Q: The target is a DUF3244 domain-containing protein from Bacteroides muris, possibly just one domain of it.

Target sequence: MKLLLIVLSALLFSSNLSAKDIKIELTEIKHSTNDRSVFLIPTVIHDGNNLHFVSDVPLANLQILIKDNIGKIISIQEIALLPKQPYSYDIGNLESGTYILELNNGKHKYQGYFEVK

Starting minibinder: QNSPTFKDVVKEIKKLLEELPDDELKKTYEEFEKAAEKKDIKDYVKAMKKFLKKEGKDEEVKFVEKNKNDEKIIYNLFVNVLEILEELVEERLQ

Here is the predicted structure of the unmutated complex.
Amino acid sequence: MKLLLIVLSALLFSSNLSAKDIKIELTEIKHSTNDRSVFLIPTVIHDGNNLHFVSDVPLANLQILIKDNIGKIISIQEIALLPKQPYSYDIGNLESGTYILELNNGKHKYQGYFEVK
Amino acid sequence: QNSPTFKDVVKEIKKLLEELPDDELKKTYEEFEKAAEKKDIKDYVKAMKKFLKKEGKDEEVKFVEKNKNDEKIIYNLFVNVLEILEELVEERLQ
Repeated sequence: MKLLLIVLSALLFSSNLSAKDIKIELTEIKHSTNDRSVFLIPTVIHDGNNLHFVSDVPLANLQILIKDNIGKIISIQEIALLPKQPYSYDIGNLESGTYILELNNGKHKYQGYFEVK
Repeated sequence: QNSPTFKDVVKEIKKLLEELPDDELKKTYEEFEKAAEKKDIKDYVKAMKKFLKKEGKDEEVKFVEKNKNDEKIIYNLFVNVLEILEELVEERLQ
């Protein structure tokens, strides 16, 4: 019975992400050197109020850097992710505009952009 | 030189895991995966102490025990170990 509830919760979470959520496209800041680095970063979903960092594999020592459109640092955090345990960052208190998201896993840096309305 | 730092503990665990034979690596991975599914810091501590005691690493056991109630330290240490396990299993067993 607990297994059924866990599976049901995962299905509900997935369906909530599919309709109105925006996946942030992440690009390695330098030219990609191998395919393995793609599996070492989370998927980032923007739902209007939060950025959700989701991973199917454990990710340790993940640095998250958020900057405004002129490069001013808004937030620096280091997190760790277990599968099925997303991290959420509240963006509801940010001023409207374009923001830069950087992810650093200790080996490679990735960059993406998101909008706050 | 007193007690190991967080980074010292991670480095030592990585060495221990890299040296495990394949059957012990698989067993260790399965134990840590089960602990991860419990979503409880006490299960993370239990898994790490069991492994470190088996490997005879008294200083690292002391580090885990000293920090057993610090959720941030224990969670981050556990995720570091599970990340190493996942990588090794993928390379050697899959």

A: Every structure and effect discussed here is a computed prediction, plausible but untested by experiment.

Q: The first trial is Phe78Ile, in the binder's fifth helix, where the phenylalanine rests against the target's Leu82. Is the variant predicted to gain or lose affinity?

A: It is predicted to lose a great deal, and its placement on the target becomes uncertain. The shorter, branched isoleucine probably cannot cover that leucine as the broad ring does.

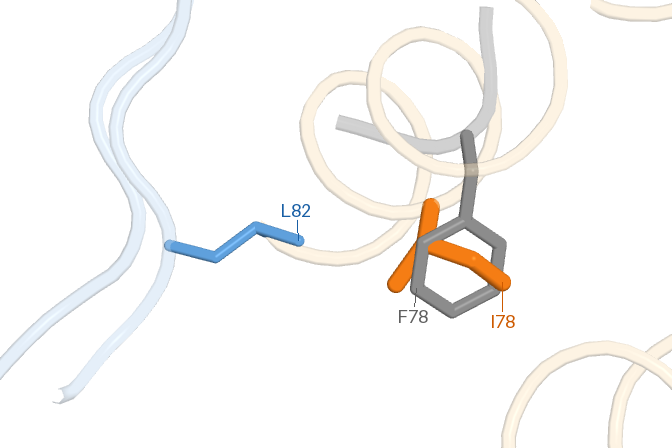
Phe78Ile beside the target's Leu82, with the old side chain in gray, the new one in orange and target residues in blue. Only one of the repeated predictions is pictured each time, with dashes for its possible hydrogen bonds; the text counts only contacts that most of the models share.

Q: Next come Lys39Arg and Glu87Leu together. The binder's Lys39, in a loop, lies against the target's Gln85, while Glu87, in the fifth helix, grazes the target's Arg36. Is this a predicted upgrade for binding?

A: Yes, it's a predicted upgrade, and it becomes the parent sequence. Arg39 keeps the Gln85 contact, Leu87 meets the target's Leu40, and the binder's Tyr44 now reaches the target's Leu82. The added hydrophobic contact may explain the gain, but neither substitution can be credited alone.

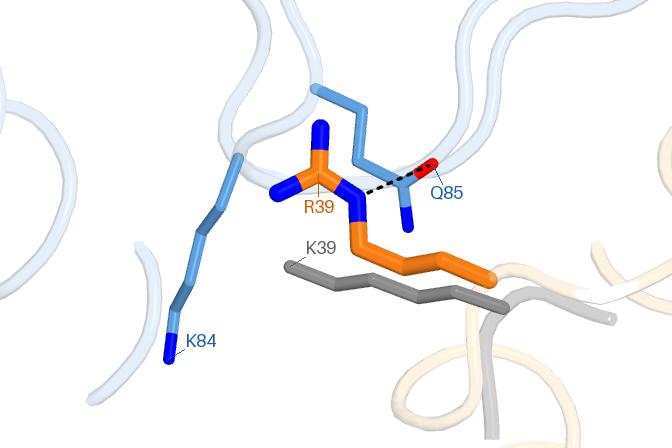
Lys39Arg with the target's Lys84 and Gln85.

Q: Asn80, in the fifth helix, touches the target's Ala60 and hydrogen-bonds to its Asn61. Would Asn80Glu be expected to raise or lower binding?

A: Lower it sharply, most likely, with no dependable binding position left. Glutamate is longer, charged and unable to donate a hydrogen bond, so it may suit this spot less than a compact amide.

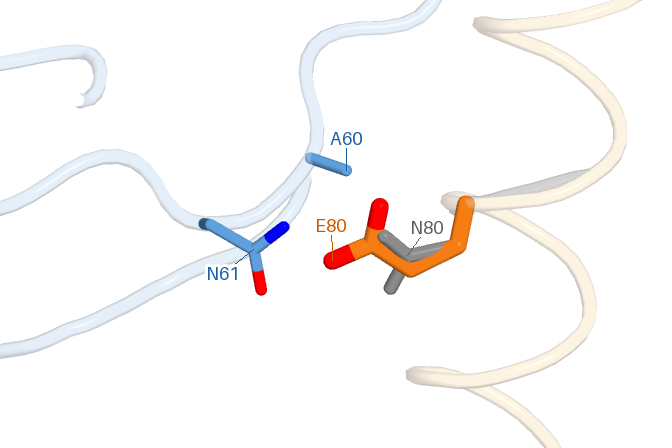
Asn80Glu, overlaid on the earlier design's pose, with the target's Ala60 and Asn61.

Q: Now Asn80Gln, Leu82Ile and Glu86Met, all in that helix. Asn80 contacts the target's Ala60 and Asn61, the binder's Leu82 meets the target's Pro58, and Glu86 lies along its Val57 and Pro58. Is affinity predicted to rise or fall?

A: It is predicted to fall steeply, and the arrangement of the complex is unclear. Both longer replacements for Asn80 accompany a loss, so length may matter there, but the other two substitutions could also be responsible.

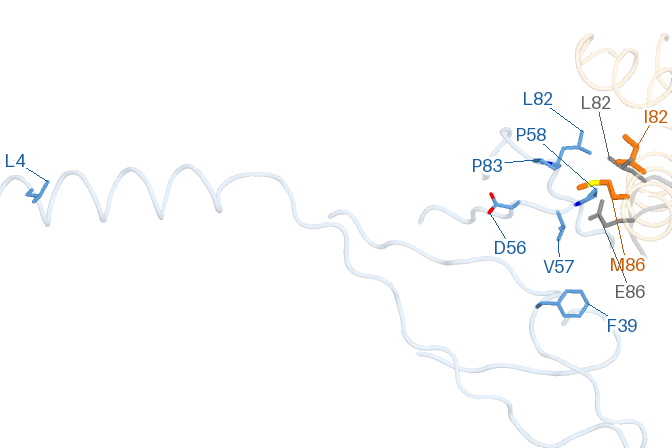
Glu86Met and Leu82Ile near target residues including Asp56, Val57, Pro58 and Pro83.

Q: Val79, also in the fifth helix, nestles among the target's Ala60, Ala80 and Leu82. Is Val79Ala a predicted upgrade over the parent sequence?

A: No, it's a large predicted downgrade, with no reliable fit to the target. Removing two methyl groups, with nothing else changed, probably leaves this nonpolar patch underfilled.

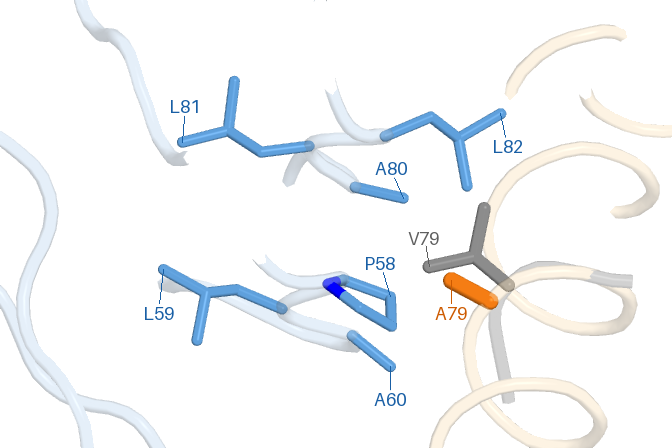
Val79Ala with the target's Pro58, Leu59, Ala60, Ala80, Leu81 and Leu82.

Q: Would Val79Arg, at that same spot between the target's two alanines and leucine, be expected to raise or lower binding?

A: Lower it greatly, most likely. The binder again finds no clear place to sit. A long, charged side chain is presumably hard to accommodate in a tight hydrophobic space.

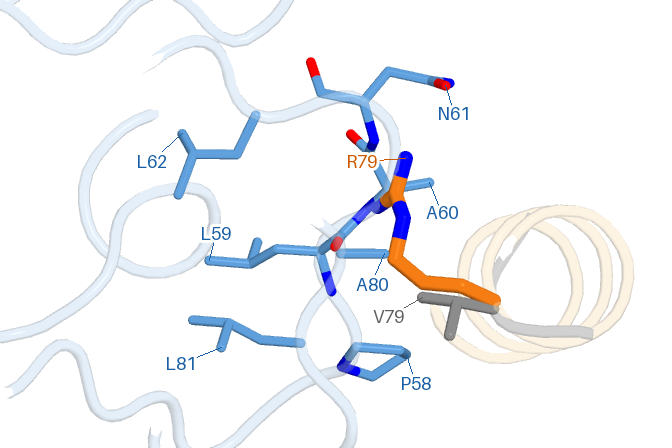
Val79Arg, overlaid on the earlier design's pose, near target residues including Pro58, Ala60, Asn61 and Ala80.

Q: This trial combines Tyr29Phe, Glu33Leu and Arg39His. The first two positions, in the second helix, make no lasting contact with the target, while Arg39 leans on its Gln85. Does the variant gain or lose predicted affinity?

A: It loses heavily in the prediction, and its docking is uncertain. Histidine may lack arginine's reach, but this trial cannot separate the three substitutions.

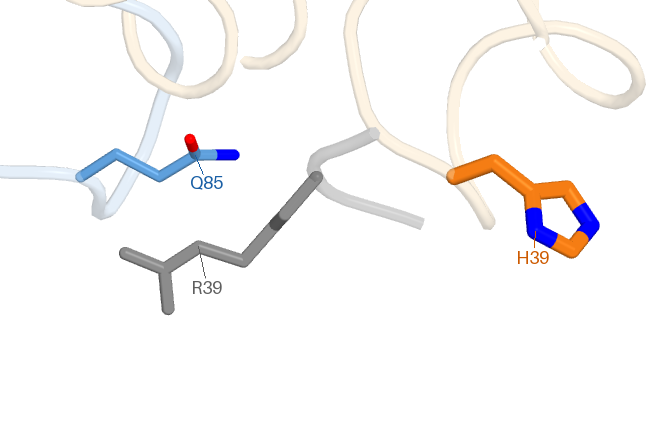
Arg39His, overlaid on the earlier design's pose, with the target's Gln85.

Q: Glu83, in the fifth helix, lies against the target's Pro58 and Ala60 and hydrogen-bonds to the backbone of Ala60. Is Glu83Tyr a predicted upgrade?

A: No, it's a severe predicted downgrade, without a trustworthy bound structure. A carboxylate is well suited to accepting a hydrogen bond from a backbone NH, and a bulky ring probably cannot reproduce that geometry.

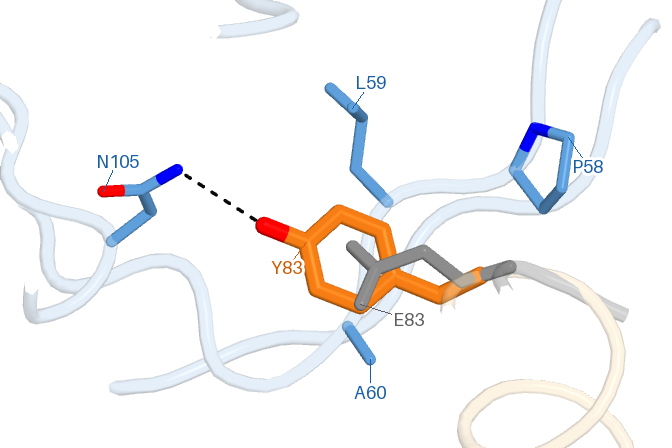
Glu83Tyr with the target's Pro58, Leu59, Ala60 and Asn105.

Q: Val89, farther along that helix, has no consistent contact with the target. Would Val89Phe be expected to raise or lower binding?

A: Neither; it would likely leave binding about the same. The phenylalanine also stays out of regular contact, so its extra surface seems to go unused. The parent sequence keeps valine.

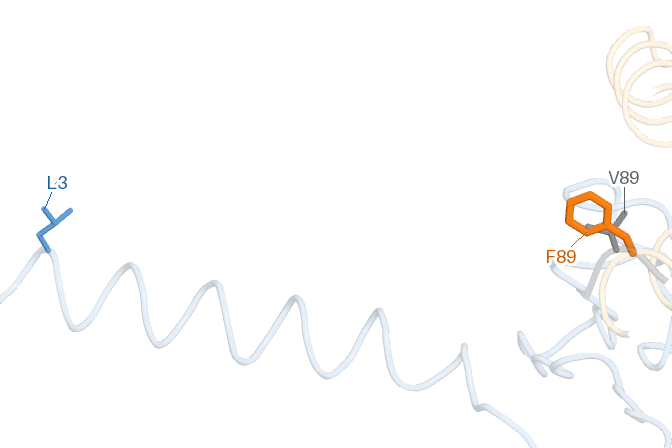
Val89Phe with the target's Leu3.

Q: Next are Asn76Leu, Val79Ile and Glu83Thr, all in the fifth helix. Asn76 brushes the target's Ala80, Val79 sits among its Ala60, Ala80 and Leu82, and Glu83 touches its Pro58 and bonds to the Ala60 backbone. Is affinity predicted to rise or fall?

A: It is predicted to fall a long way, with no settled binding mode. Threonine may be too short for Glu83's hydrogen bond, a loss it would share with tyrosine, though the other substitutions may contribute.

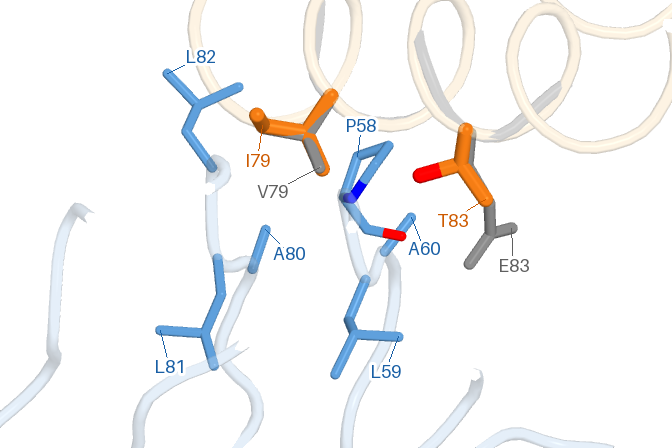
Val79Ile and Glu83Thr, overlaid on the earlier design's pose, near target residues including Pro58, Ala60, Ala80 and Leu82.

Q: Is Tyr29Phe alone, at a second-helix position with no lasting target contact, a predicted upgrade?

A: No, it's a large predicted downgrade, and the binder's position becomes doubtful. The contacts don't explain why losing one hydroxyl matters so much. This substitution could by itself account for the loss in the earlier trial that included it.

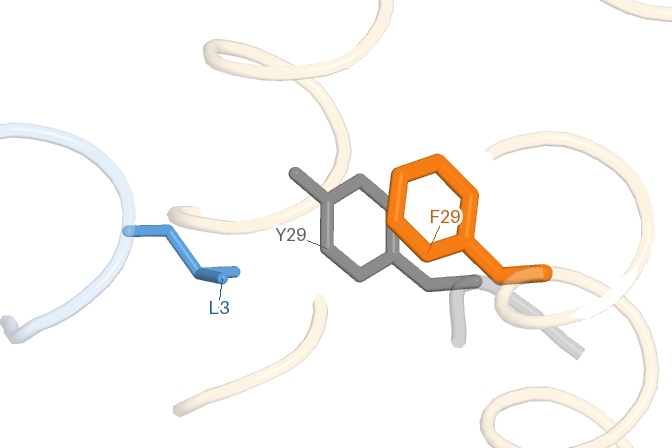
Tyr29Phe, overlaid on the earlier design's pose, with the target's Leu3.

Q: Now Ala36His with Val79Tyr. Ala36, in the second helix, touches the target's Leu82 and hydrogen-bonds through its own backbone to the target's Gln85. Val79 touches that same leucine and the target's Ala60 and Ala80. Would the pair be expected to raise or lower binding?

A: Lower it considerably, most likely, leaving no convincing complex. Two rings replace small side chains beside the same leucine, so crowding by either or both is plausible.

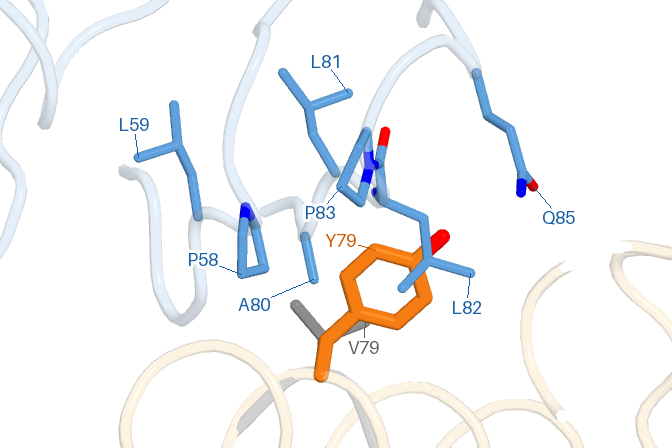
Val79Tyr, overlaid on the earlier design's pose, near target residues including Pro58, Ala80, Leu82 and Gln85.

Q: Take Glu33Trp, Val79Ala and Leu87Glu. Glu33 makes no regular target contact, Val79 fills the patch by the target's Ala60, Ala80 and Leu82, and Leu87 meets its Leu40. Does the variant gain or lose predicted affinity?

A: It loses a lot, by prediction, and cannot be placed reliably. Trimming position 79 while restoring a charge at 87 probably sacrifices hydrophobic contact at two sites. The tryptophan's own effect is unclear.

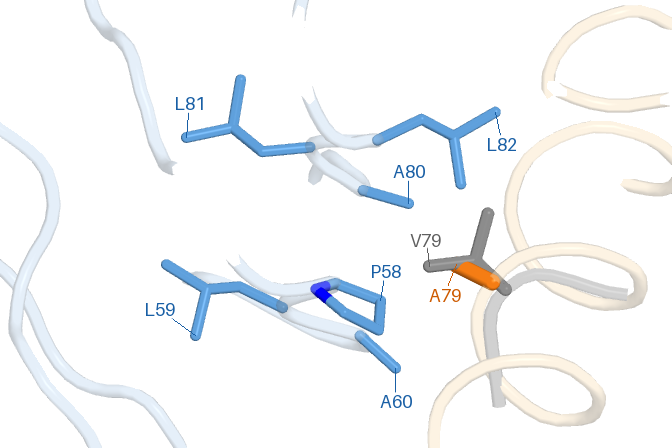
Val79Ala near target residues including Pro58, Ala60, Ala80 and Leu82.

Q: This trial has Glu33Trp, Ala36Ser and Val79Ala. In the parent sequence, Glu33 stays off the target, Ala36 contacts the target's Leu82 and Gln85, and Val79 contacts its Ala60, Ala80 and Leu82. Is it a predicted upgrade?

A: Yes, it's a predicted upgrade, and all three carry forward. Trp33 lies against the target's Pro58 and Pro83. Ser36 keeps the backbone hydrogen bond to Gln85 but leaves the target's Leu82, and Ala79 only skims its surroundings. The binder's Tyr75 loses a hydrogen bond to the backbone of the target's Ala80.

Q: How does that square with the other Val79Ala variants?

A: Aromatic rings stack well on prolines, so Trp33 may compensate for the smaller residue. Yet the previous trial had both Trp33 and Ala79, so Ser36, the retained Leu87, or both also seem to matter. The gain belongs to the combination.

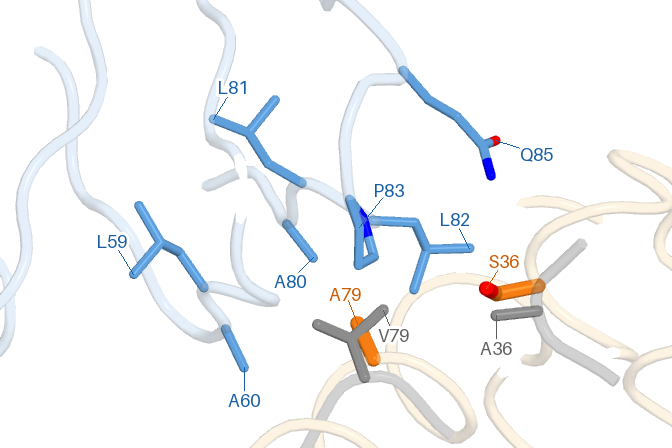
Val79Ala and Ala36Ser near target residues including Ala60, Ala80, Leu82, Pro83 and Gln85.

Q: Glu86, in the fifth helix, now touches just the target's Pro58. Would Glu86Tyr be expected to raise or lower binding relative to the new parent sequence?

A: Raise it, most likely, and the substitution is kept. Tyr86 spreads across the target's Leu40, Val57 and Pro58. A broad ring probably suits these nonpolar residues better than a carboxylate.

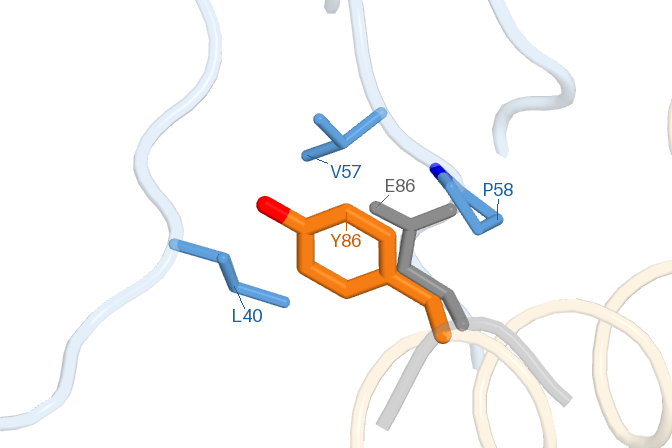
Glu86Tyr with the target's Leu40, Val57 and Pro58.

Q: Consider Lys54Asp with Tyr75His. Lys54, in the third helix, has no persistent target contact. Tyr75, in the fifth, rests on the target's Ala80 and Leu82 and hydrogen-bonds to that leucine's backbone. Does the variant gain or lose predicted affinity?

A: Neither; predicted affinity is about unchanged, and the parent sequence stays. Asp54 remains away from the target. His75 touches the same two residues but bonds to the Ala80 backbone instead, so one polar ring appears able to stand in for another.

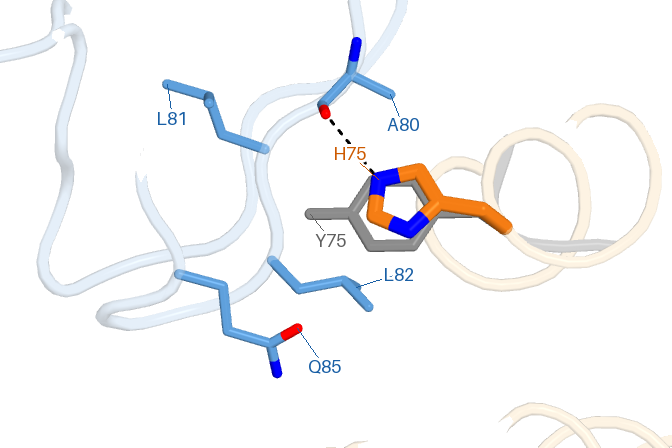
Tyr75His with the target's Ala80, Leu81, Leu82 and Gln85.

Q: Which design comes out best overall?

A: The one carrying Glu33Trp, Ala36Ser, Lys39Arg, Val79Ala, Glu86Tyr and Glu87Leu. It is predicted to bind far better than the starting design, with a confidently modelled interface.

Final sequence: QNSPTFKDVVKEIKKLLEELPDDELKKTYEEFWKASEKRDIKDYVKAMKKFLKKEGKDEEVKFVEKNKNDEKIIYNLFANVLEILYLLVEERLQ

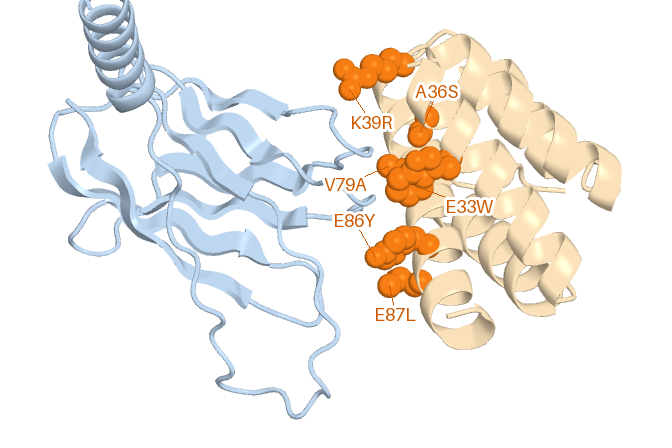
The whole final complex, with the target in pale blue, the binder in pale orange and side chains that differ from the start as orange spheres.

Q: What does this target want from a binder?

A: The predictions favor aromatic and hydrophobic cover for the target's loops around Pro58 and Leu82. The binder's Trp33 and Leu82 meet the target's Pro58 and Pro83, while Tyr86 covers its Leu40, Val57 and Pro58. The binder's Tyr44, Phe78 and a polar ring at 75 gather around the target's Leu82.

They also favor well-placed polar groups: the binder's Asn80 bonds to the target's Asn61, Glu83 to the Ala60 backbone, Arg39 to the Lys84 backbone, and Tyr44 and the Ser36 backbone to Gln85.

Binder position 79 does best small and nonpolar, with alanine favored only alongside Trp33, Ser36 and Leu87, although Leu87 has no clear target contact in the final model. The predictions argue against arginine at 79, isoleucine at 78, lengthening Asn80, replacing Glu83 and removing Tyr29's hydroxyl.